The nanobody covered a patch of loops on a BspA family leucine-rich repeat surface protein from an unclassified Campylobacter, a surface mixing methionines and aromatic rings with polar and charged groups. All structures and changes in binding described here were computed, not measured.

Target sequence, possibly a single domain: MNTWDTGNVHDMSAMFYDCYSLNKKILFDTKNVKTMRNMFVDCRSFNQKLSFNTKNVEDFSGMFSGCKSLNQTFDFDMSSAKK

Starting nanobody: QVQLVESGGGLVQAGGSLRLSCGASGTGFTVHVMGWYRQASGKQRELVASISKGGLTVYADSVKGRFTISRDNAKNTVYLQMNSLKPEDTAVYYCKAIVLRDDRFSSYWGQGTQVTVSS

Predicted structure:
């Protein structure tokens, strides 16, 4: 996954929506992201740790909905969350 | 309804190039993410490349440096420029679009276009 082009990205909503077979480590620079809404909906095979900077993320709704293989704990900074 | 129409597949010799196109038609939606998946005979469908409305791109490791995804937001069209093609790139290539309508995301698939790379 390409991680060094993401430093100015504000919206990662639905980026991997219905990515059924995705199970790779994702190394995005997320420092400026405002929304991760539905980012991994139905990523049925996904079971990787994520090291996202979530300090500015305001919307987490449905981020992992349908991730049936996910067995990780995430320590996301939720201080800006509105959803 | 959203309809996706792929074009640009075909037969090419190893080392050659192809450009795939996929247009999303319909009204009342915003195309949020577009991408290309492929399925070789006997294998699972896999992500090749995708691009968000804001230009965030991702690529499978096997195609980095050879394939380039781009989009024309005015035409709701995504392109895949495939250079330095190898026989292992042989597959049916499917267009996928994630659309936003009435504050809800939905995914749509094209019918697929065959890419065959001969040695």
């Amino acid at each position: 996954m390409n991680t060094w082009d993401t430093g100015n990205v504000h919206d990662m909503s639905a980026m991997f929506y219905d990515c059924y077979s995705l199970n790779k480590k994702i190394l995005f620079d997320t420092k400026n992201v405002k929304t991760m809404r539905n980012m991994f909906v139905d990523c049925r095979s996904f079971n990787q740790k994520l090291s996202f900077n979530t300090k500015n993320v305001e919307d987490f709704s449905g981020m992992f909905s349908g991730c049936k293989s996910l067995n990780q704990t995430f320590d996301f900074d939720m201080s800006s969350a509105k959803k | 309804q959203v309809q996706l129409v792929e074009s640009g597949g075909g037969l090419v010799q190893a080392g050659g190039s192809l450009r795939l196109s996929c247009g999303a038609s319909g009204t009342g939606f915003t195309v949020h993410v577009m991408g290309w998946y492929r399925q070789a005979s006997g294998k699972q469908r896999e992500l090749v490349a995708s691009i968000s409305k804001g230009g965030l791109t991702v690529y499978a490791d096997s195609v980095k440096g050879r394939f380039t995804i781009s989009r024309d937001n005015a035409k709701n069209t995504v392109y895949l420029q495939m250079n330095s093609l190898k026989p292992e790139d042989t597959a049916v290539y499917y267009c996928k679009a994630i659309v936003l309508r009435d504050d809800r995301f939905s995914s749509y698939w094209g019918q697929g276009t065959q890419v065959t790379v001969s040695s």

Numbering runs sequentially along each chain, without an antibody scheme. Initially, CDR1 met the target's Ser13 and Met15, CDR2 covered its hydrophobic patch around Met12, Met15, Phe16 and Phe28, and CDR3 lay around its Tyr17 and Arg37. Every swap was made in the nanobody and compared with the parent sequence, the best design up to that point.

## Round 1

Thr30Asn in CDR1 with Thr57Pro in CDR2 was predicted to be strongly deleterious. Thr30 had made no lasting contact, and Thr57 only grazed target Asn2, yet the variant had no reliable pose. Proline may have distorted the CDR2 backbone, though neither swap was tested alone.

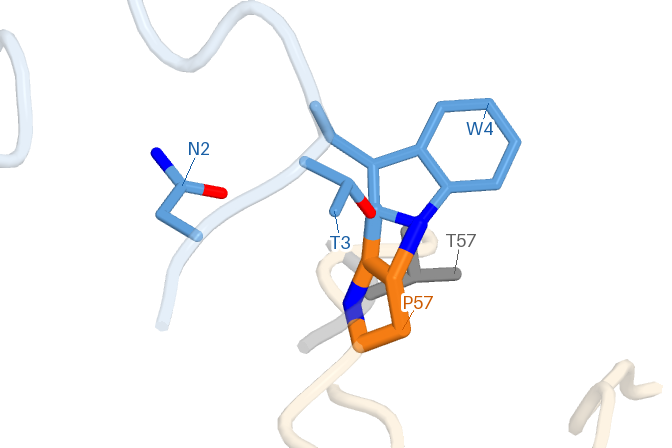
Thr57Pro near target Asn2, Thr3 and Trp4, with the old side chain gray, the new one orange and target residues blue. Throughout, dashed lines are the polar contacts of just the one model drawn; only those that persist from model to model count as bonds in the text.

## Round 2

Leu56Val in CDR2 came out behind in the prediction. Leucine had nestled against target Thr6, Met12, Met15 and Phe28, and with valine the binder could not be placed with confidence. The shorter side chain probably left this hydrophobic patch underfilled.

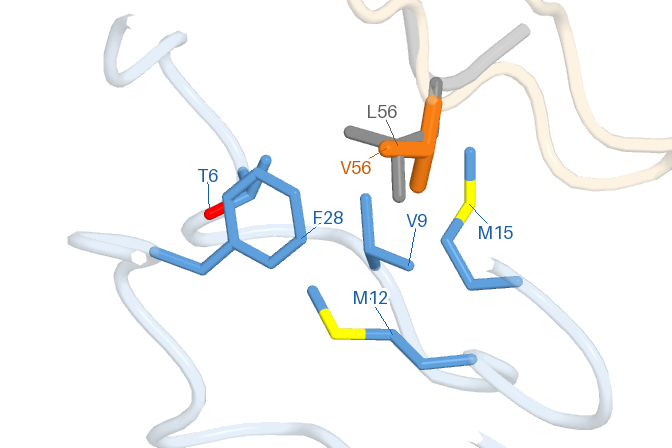
Leu56Val beside target Thr6, Val9, Met12, Met15 and Phe28.

## Round 3

Together, Val33Lys in CDR1 and Lys96Trp in CDR3 fell far behind in the prediction. Val33 had rested on target Met15, while Lys96 hydrogen-bonded to the backbone of target Tyr17 and Asp18. No dependable pose remained. Either a charge against methionine or a bulky ring replacing the lysine amine could have been responsible.

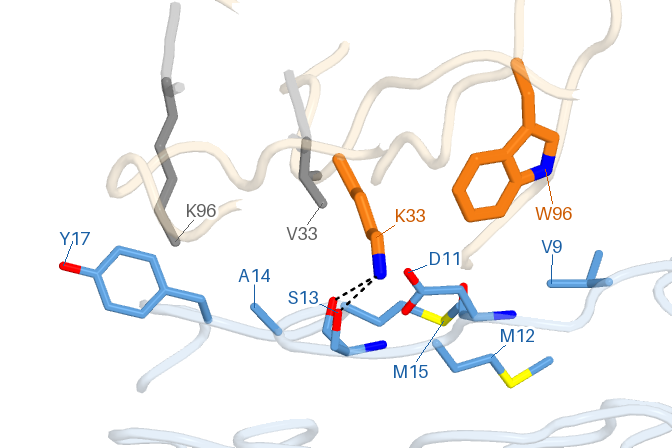
Val33Lys and Lys96Trp near target Ser13, Ala14, Met15 and Tyr17.

## Round 4

Ile98Leu in CDR3 was predicted to be highly deleterious. Isoleucine had leaned on target Tyr17, whereas its isomer gave no trustworthy pose. Shape therefore seemed to matter, since leucine branches one carbon farther from the backbone.

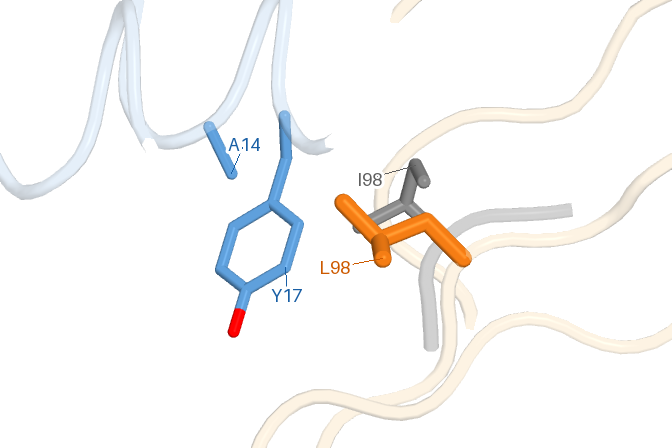
Ile98Leu beside target Ala14 and Tyr17.

## Round 5

Leu56Trp came out ahead in the prediction and entered the parent sequence. Tryptophan kept leucine's contacts with target Thr6, Met12, Met15 and Phe28, reached Val9, and hydrogen-bonded to the Asp11 backbone. Framework Tyr37 and Leu47 also gained contact with target Cys19, and Leu47 with target Phe16. The indole likely filled the patch better while offering a hydrogen-bond donor that leucine and valine lack.

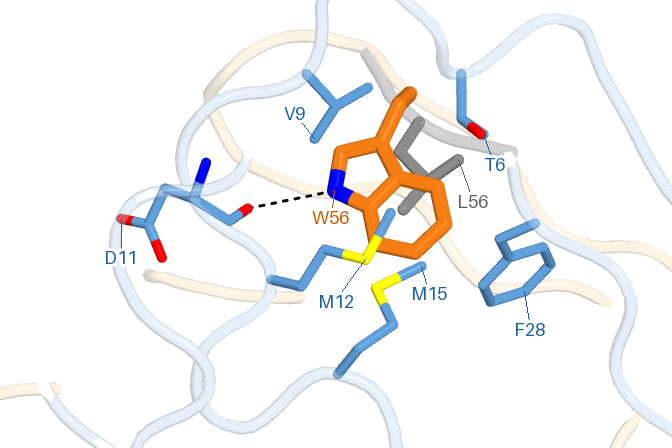
Leu56Trp among target Thr6, Val9, Asp11, Met12, Met15 and Phe28.

## Round 6

For Asp103Phe in CDR3, the predicted effect was deleterious. The backbone hydrogen bond to target Arg37 survived, but the salt bridge did not. Binder Phe105 also lost touch with that arginine, as did binder Leu47 with target Cys19. The carboxylate may have held Arg37 in place.

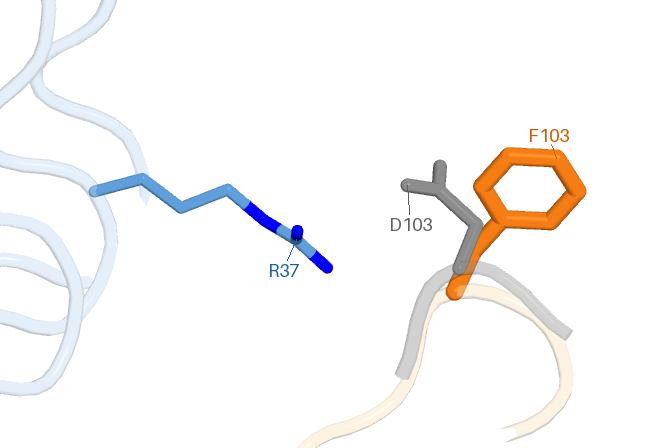
Asp103Phe beside target Arg37.

## Round 7

Ile98Gly landed far behind the parent sequence in the prediction. Isoleucine had been touching target Ala14 and Tyr17, and with glycine the pose became uncertain. Removing the side chain plausibly opened a gap and loosened CDR3.

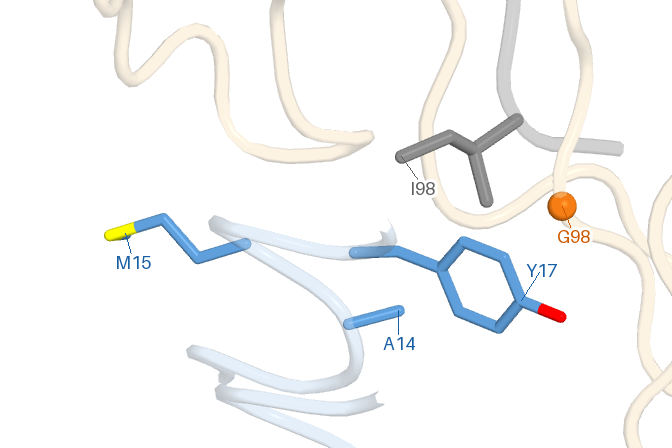
Ile98Gly near target Ala14, Met15 and Tyr17.

## Round 8

Tyr59Met in CDR2 with Ile98Val was predicted to be beneficial, and both were carried forward. Met59 merely brushed target Met1 and Asn2, as tyrosine had. Val98 stayed against target Tyr17 but gave up Ala14. These contacts did not explain the gain, and neither swap could be credited alone. Valine did preserve the beta branching absent from leucine and glycine, perhaps why it was accommodated.

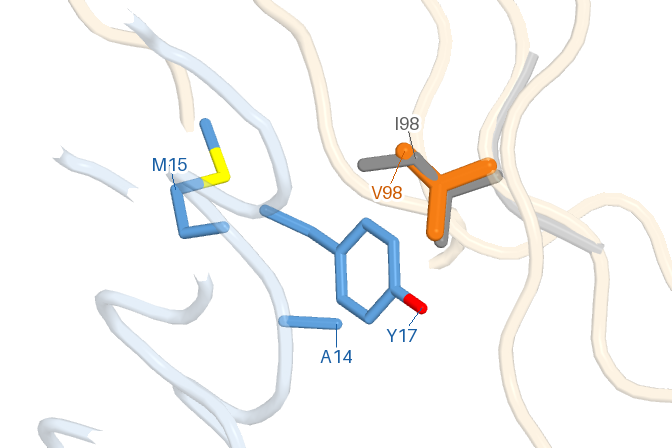
Ile98Val near target Ala14, Met15 and Tyr17.

## Round 9

Val33Ala with Ser107Asp in CDR3 was strongly deleterious in the prediction. Val33 had covered target Met15, and Ser107 had touched target Tyr17 while hydrogen-bonding to Asp18. The variant yielded no credible pose. Lost hydrophobic contact, repulsion between the two aspartates, or both might account for this.

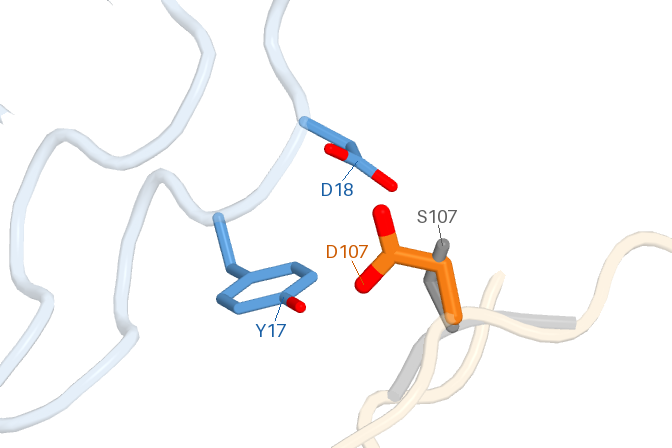
Ser107Asp near target Tyr17 and Asp18, with the variant laid onto the earlier design's pose.

## Round 10

Phe105Leu in CDR3 came out far behind in the prediction. The ring had spanned target Ser13, Ala14, Tyr17, Arg37 and Asn38. Leucine retained only Tyr17 and Asn38, including the backbone hydrogen bond to Tyr17. Binder Asp103 lost its bonds to target Arg37, and binder Trp56 its bond to target Asp11, suggesting that the broad ring had steadied the wider interface.

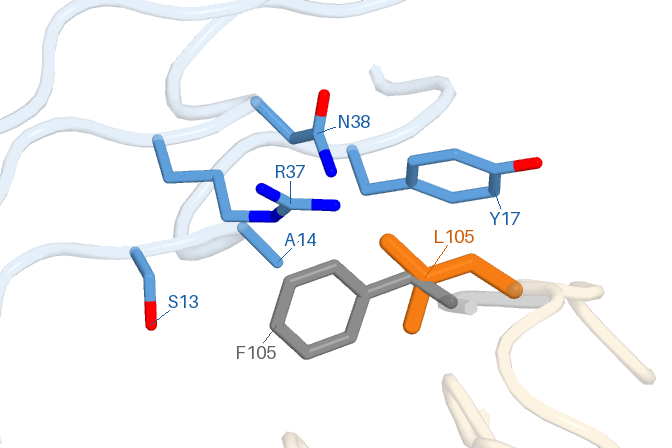
Phe105Leu among target Ser13, Ala14, Tyr17, Arg37 and Asn38.

## Round 11

The prediction put Val33Ile behind the parent sequence. Both residues sat against target Met15, but binder Trp56 lost its hydrogen bond to the target Asp11 backbone, and binder Val58 slipped off target Phe28. In this parent sequence, the extra carbon may have nudged CDR2 aside.

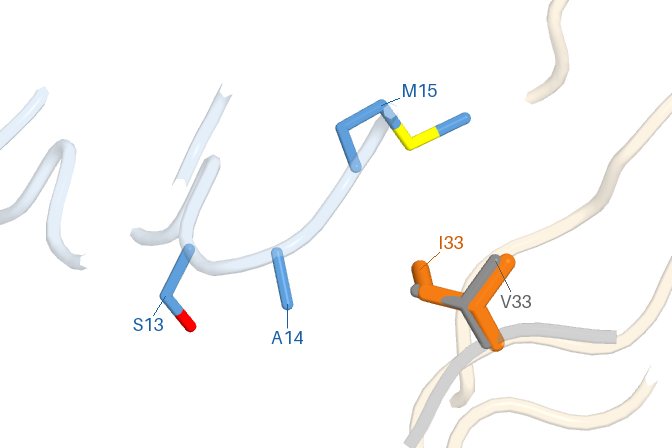
Val33Ile near target Ser13, Ala14 and Met15.

## Round 12

Met59Lys was predicted to be neutral, and methionine stayed. Each only skimmed target Met1 and Asn2, so the side chain was probably exposed enough to tolerate a charge.

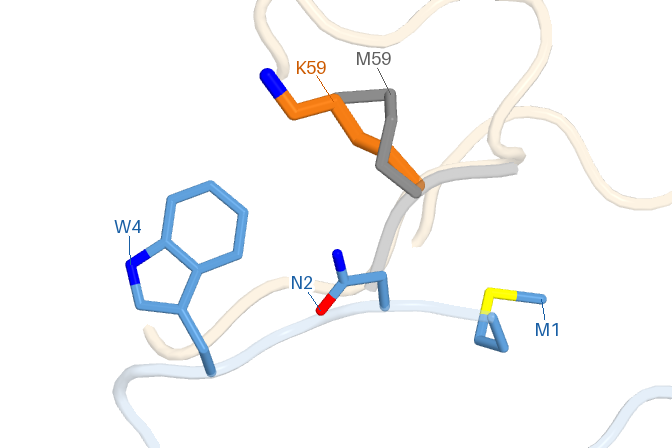
Met59Lys near target Met1, Asn2 and Trp4.

## Round 13

Arg104Lys with Phe105Asp, both in CDR3, was predicted to be severely deleterious. Lys104 lost arginine's faint contact with target Arg37. Asp105 held on to target Tyr17, formed a salt bridge with Arg37 and hydrogen-bonded to Asn38, but left Ser13 and Ala14.

Elsewhere, binder His32 traded a hydrogen bond to target Ser13 for packing, binder Leu100 reached target Ala14, and binder Arg101 replaced Asp103 in making a backbone hydrogen bond to target Arg37. Binder Lys96 lost its bond to target Asp18. The new polar contacts apparently could not replace the ring, although Arg104Lys may have contributed.

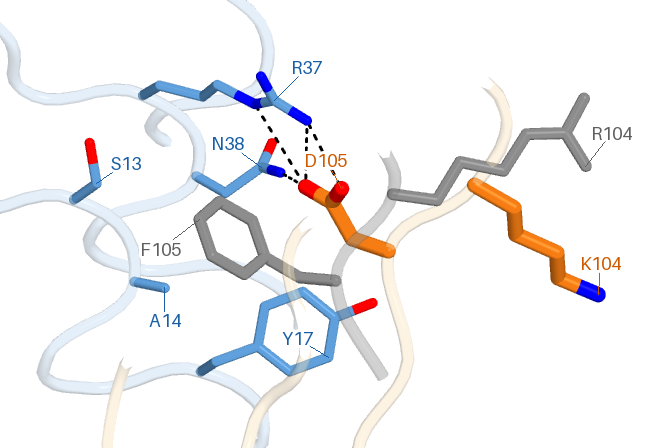
Phe105Asp and Arg104Lys near target Ser13, Ala14, Tyr17, Arg37 and Asn38.

## Round 14

Thr57Phe was beneficial in the prediction and joined the parent sequence. Threonine had only grazed target Met15. Phenylalanine lay against target Trp4, and its backbone hydrogen-bonded to target Thr3. The aromatic pairing likely secured this edge of CDR2, with a backbone that, unlike proline's, could still donate a hydrogen bond.

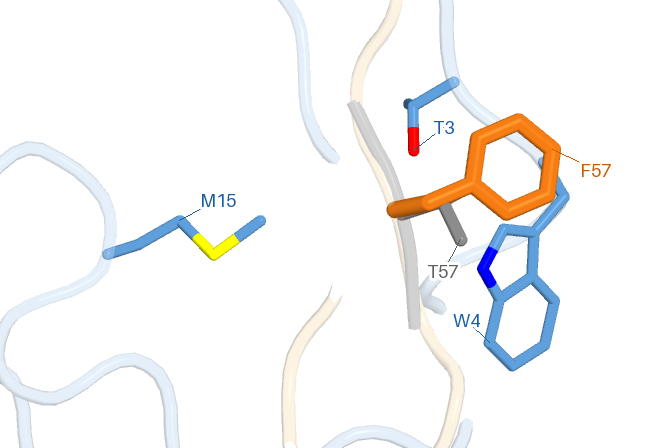
Thr57Phe beside target Thr3, Trp4 and Met15.

## Round 15

Ser106Arg in CDR3 came out level in the prediction and was not kept. Both residues made only glancing contact with target Tyr17, so the longer side chain presumably pointed toward solvent.

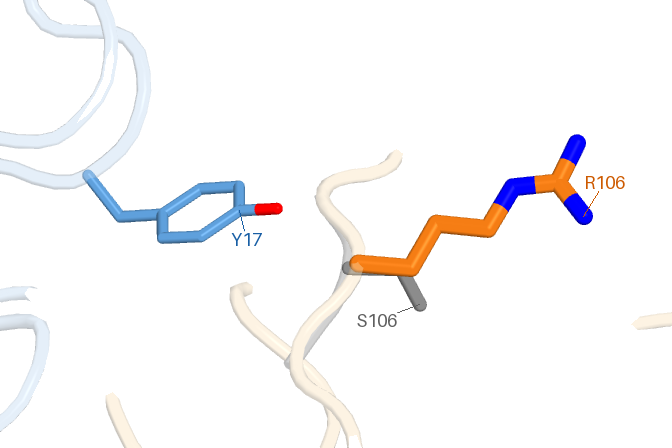
Ser106Arg near target Tyr17.

## Round 16

Lys53Glu in CDR2 made no appreciable predicted difference, and lysine remained. Neither residue had a persistent target contact, which probably explains why reversing the charge mattered so little.

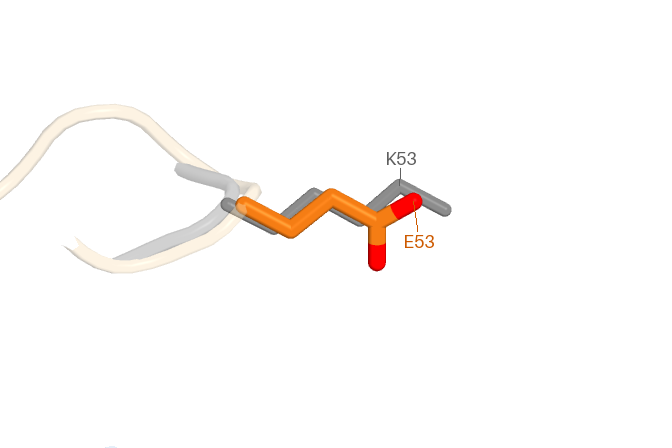
Lys53Glu, with no target residue close enough to be drawn.

## Round 17

Val33Ile, now on the parent sequence carrying Phe57, was predicted to be neutral and was not adopted. Isoleucine again rested on target Met15, this time without the losses in CDR2. Phe57 may have helped that loop tolerate the extra bulk.

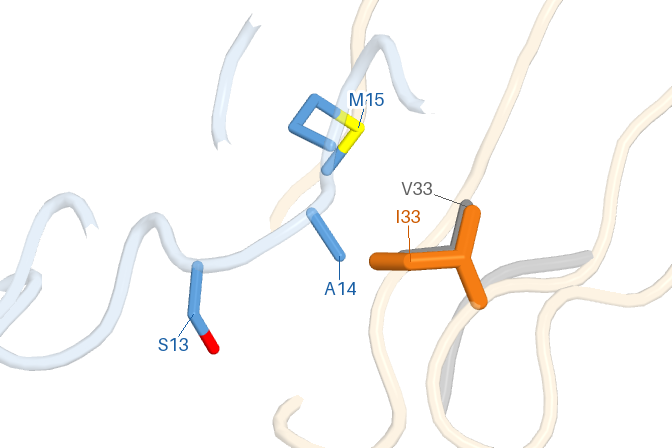
Val33Ile beside target Ser13, Ala14 and Met15.

## The resulting design

The best design carried Leu56Trp, Thr57Phe, Tyr59Met and Ile98Val. It came out far ahead of the start in the prediction, with a confidently modelled interface.

Final nanobody: QVQLVESGGGLVQAGGSLRLSCGASGTGFTVHVMGWYRQASGKQRELVASISKGGWFVMADSVKGRFTISRDNAKNTVYLQMNSLKPEDTAVYYCKAVVLRDDRFSSYWGQGTQVTVSS

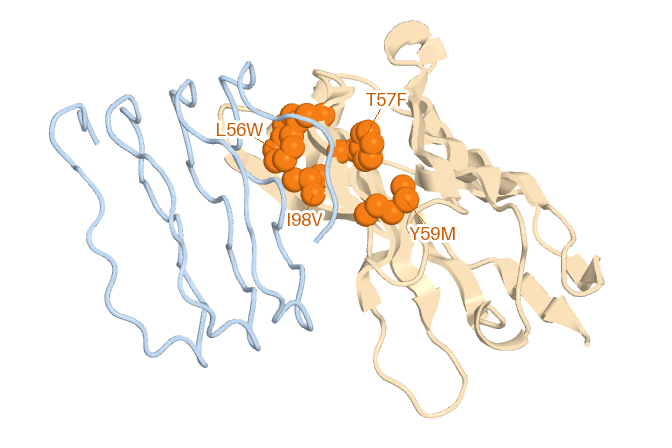
The whole final complex, with the target pale blue, the binder pale orange and side chains differing from the start as orange spheres.

## What the target wanted

In CDR2, the predictions favored tryptophan at 56, covering the target's Met12, Met15 and Phe28 patch and bonding to its Asp11 backbone, and phenylalanine at 57 against target Trp4. Val58 and CDR1's Val33 completed the hydrophobic cover over target Met15, with isoleucine at 33 neutral at best.

In CDR3, they favored Phe105 between target Tyr17 and Arg37, an acidic residue at 103 facing that arginine, and a beta-branched side chain at 98 against Tyr17. Binder His32, Lys96 and Ser107 supplied hydrogen bonds to target Ser13, Tyr17 and Asp18, though none was changed alone. Binder positions 53, 59 and 106 tolerated the charged swaps tried.

The predictions argued against shrinking 56, removing the ring at 105 or the charge at 103, and placing leucine or glycine at 98. Proline at 57, lysine or alanine at 33, tryptophan at 96 and aspartate at 107 were also suspect, but each appeared only in a paired swap.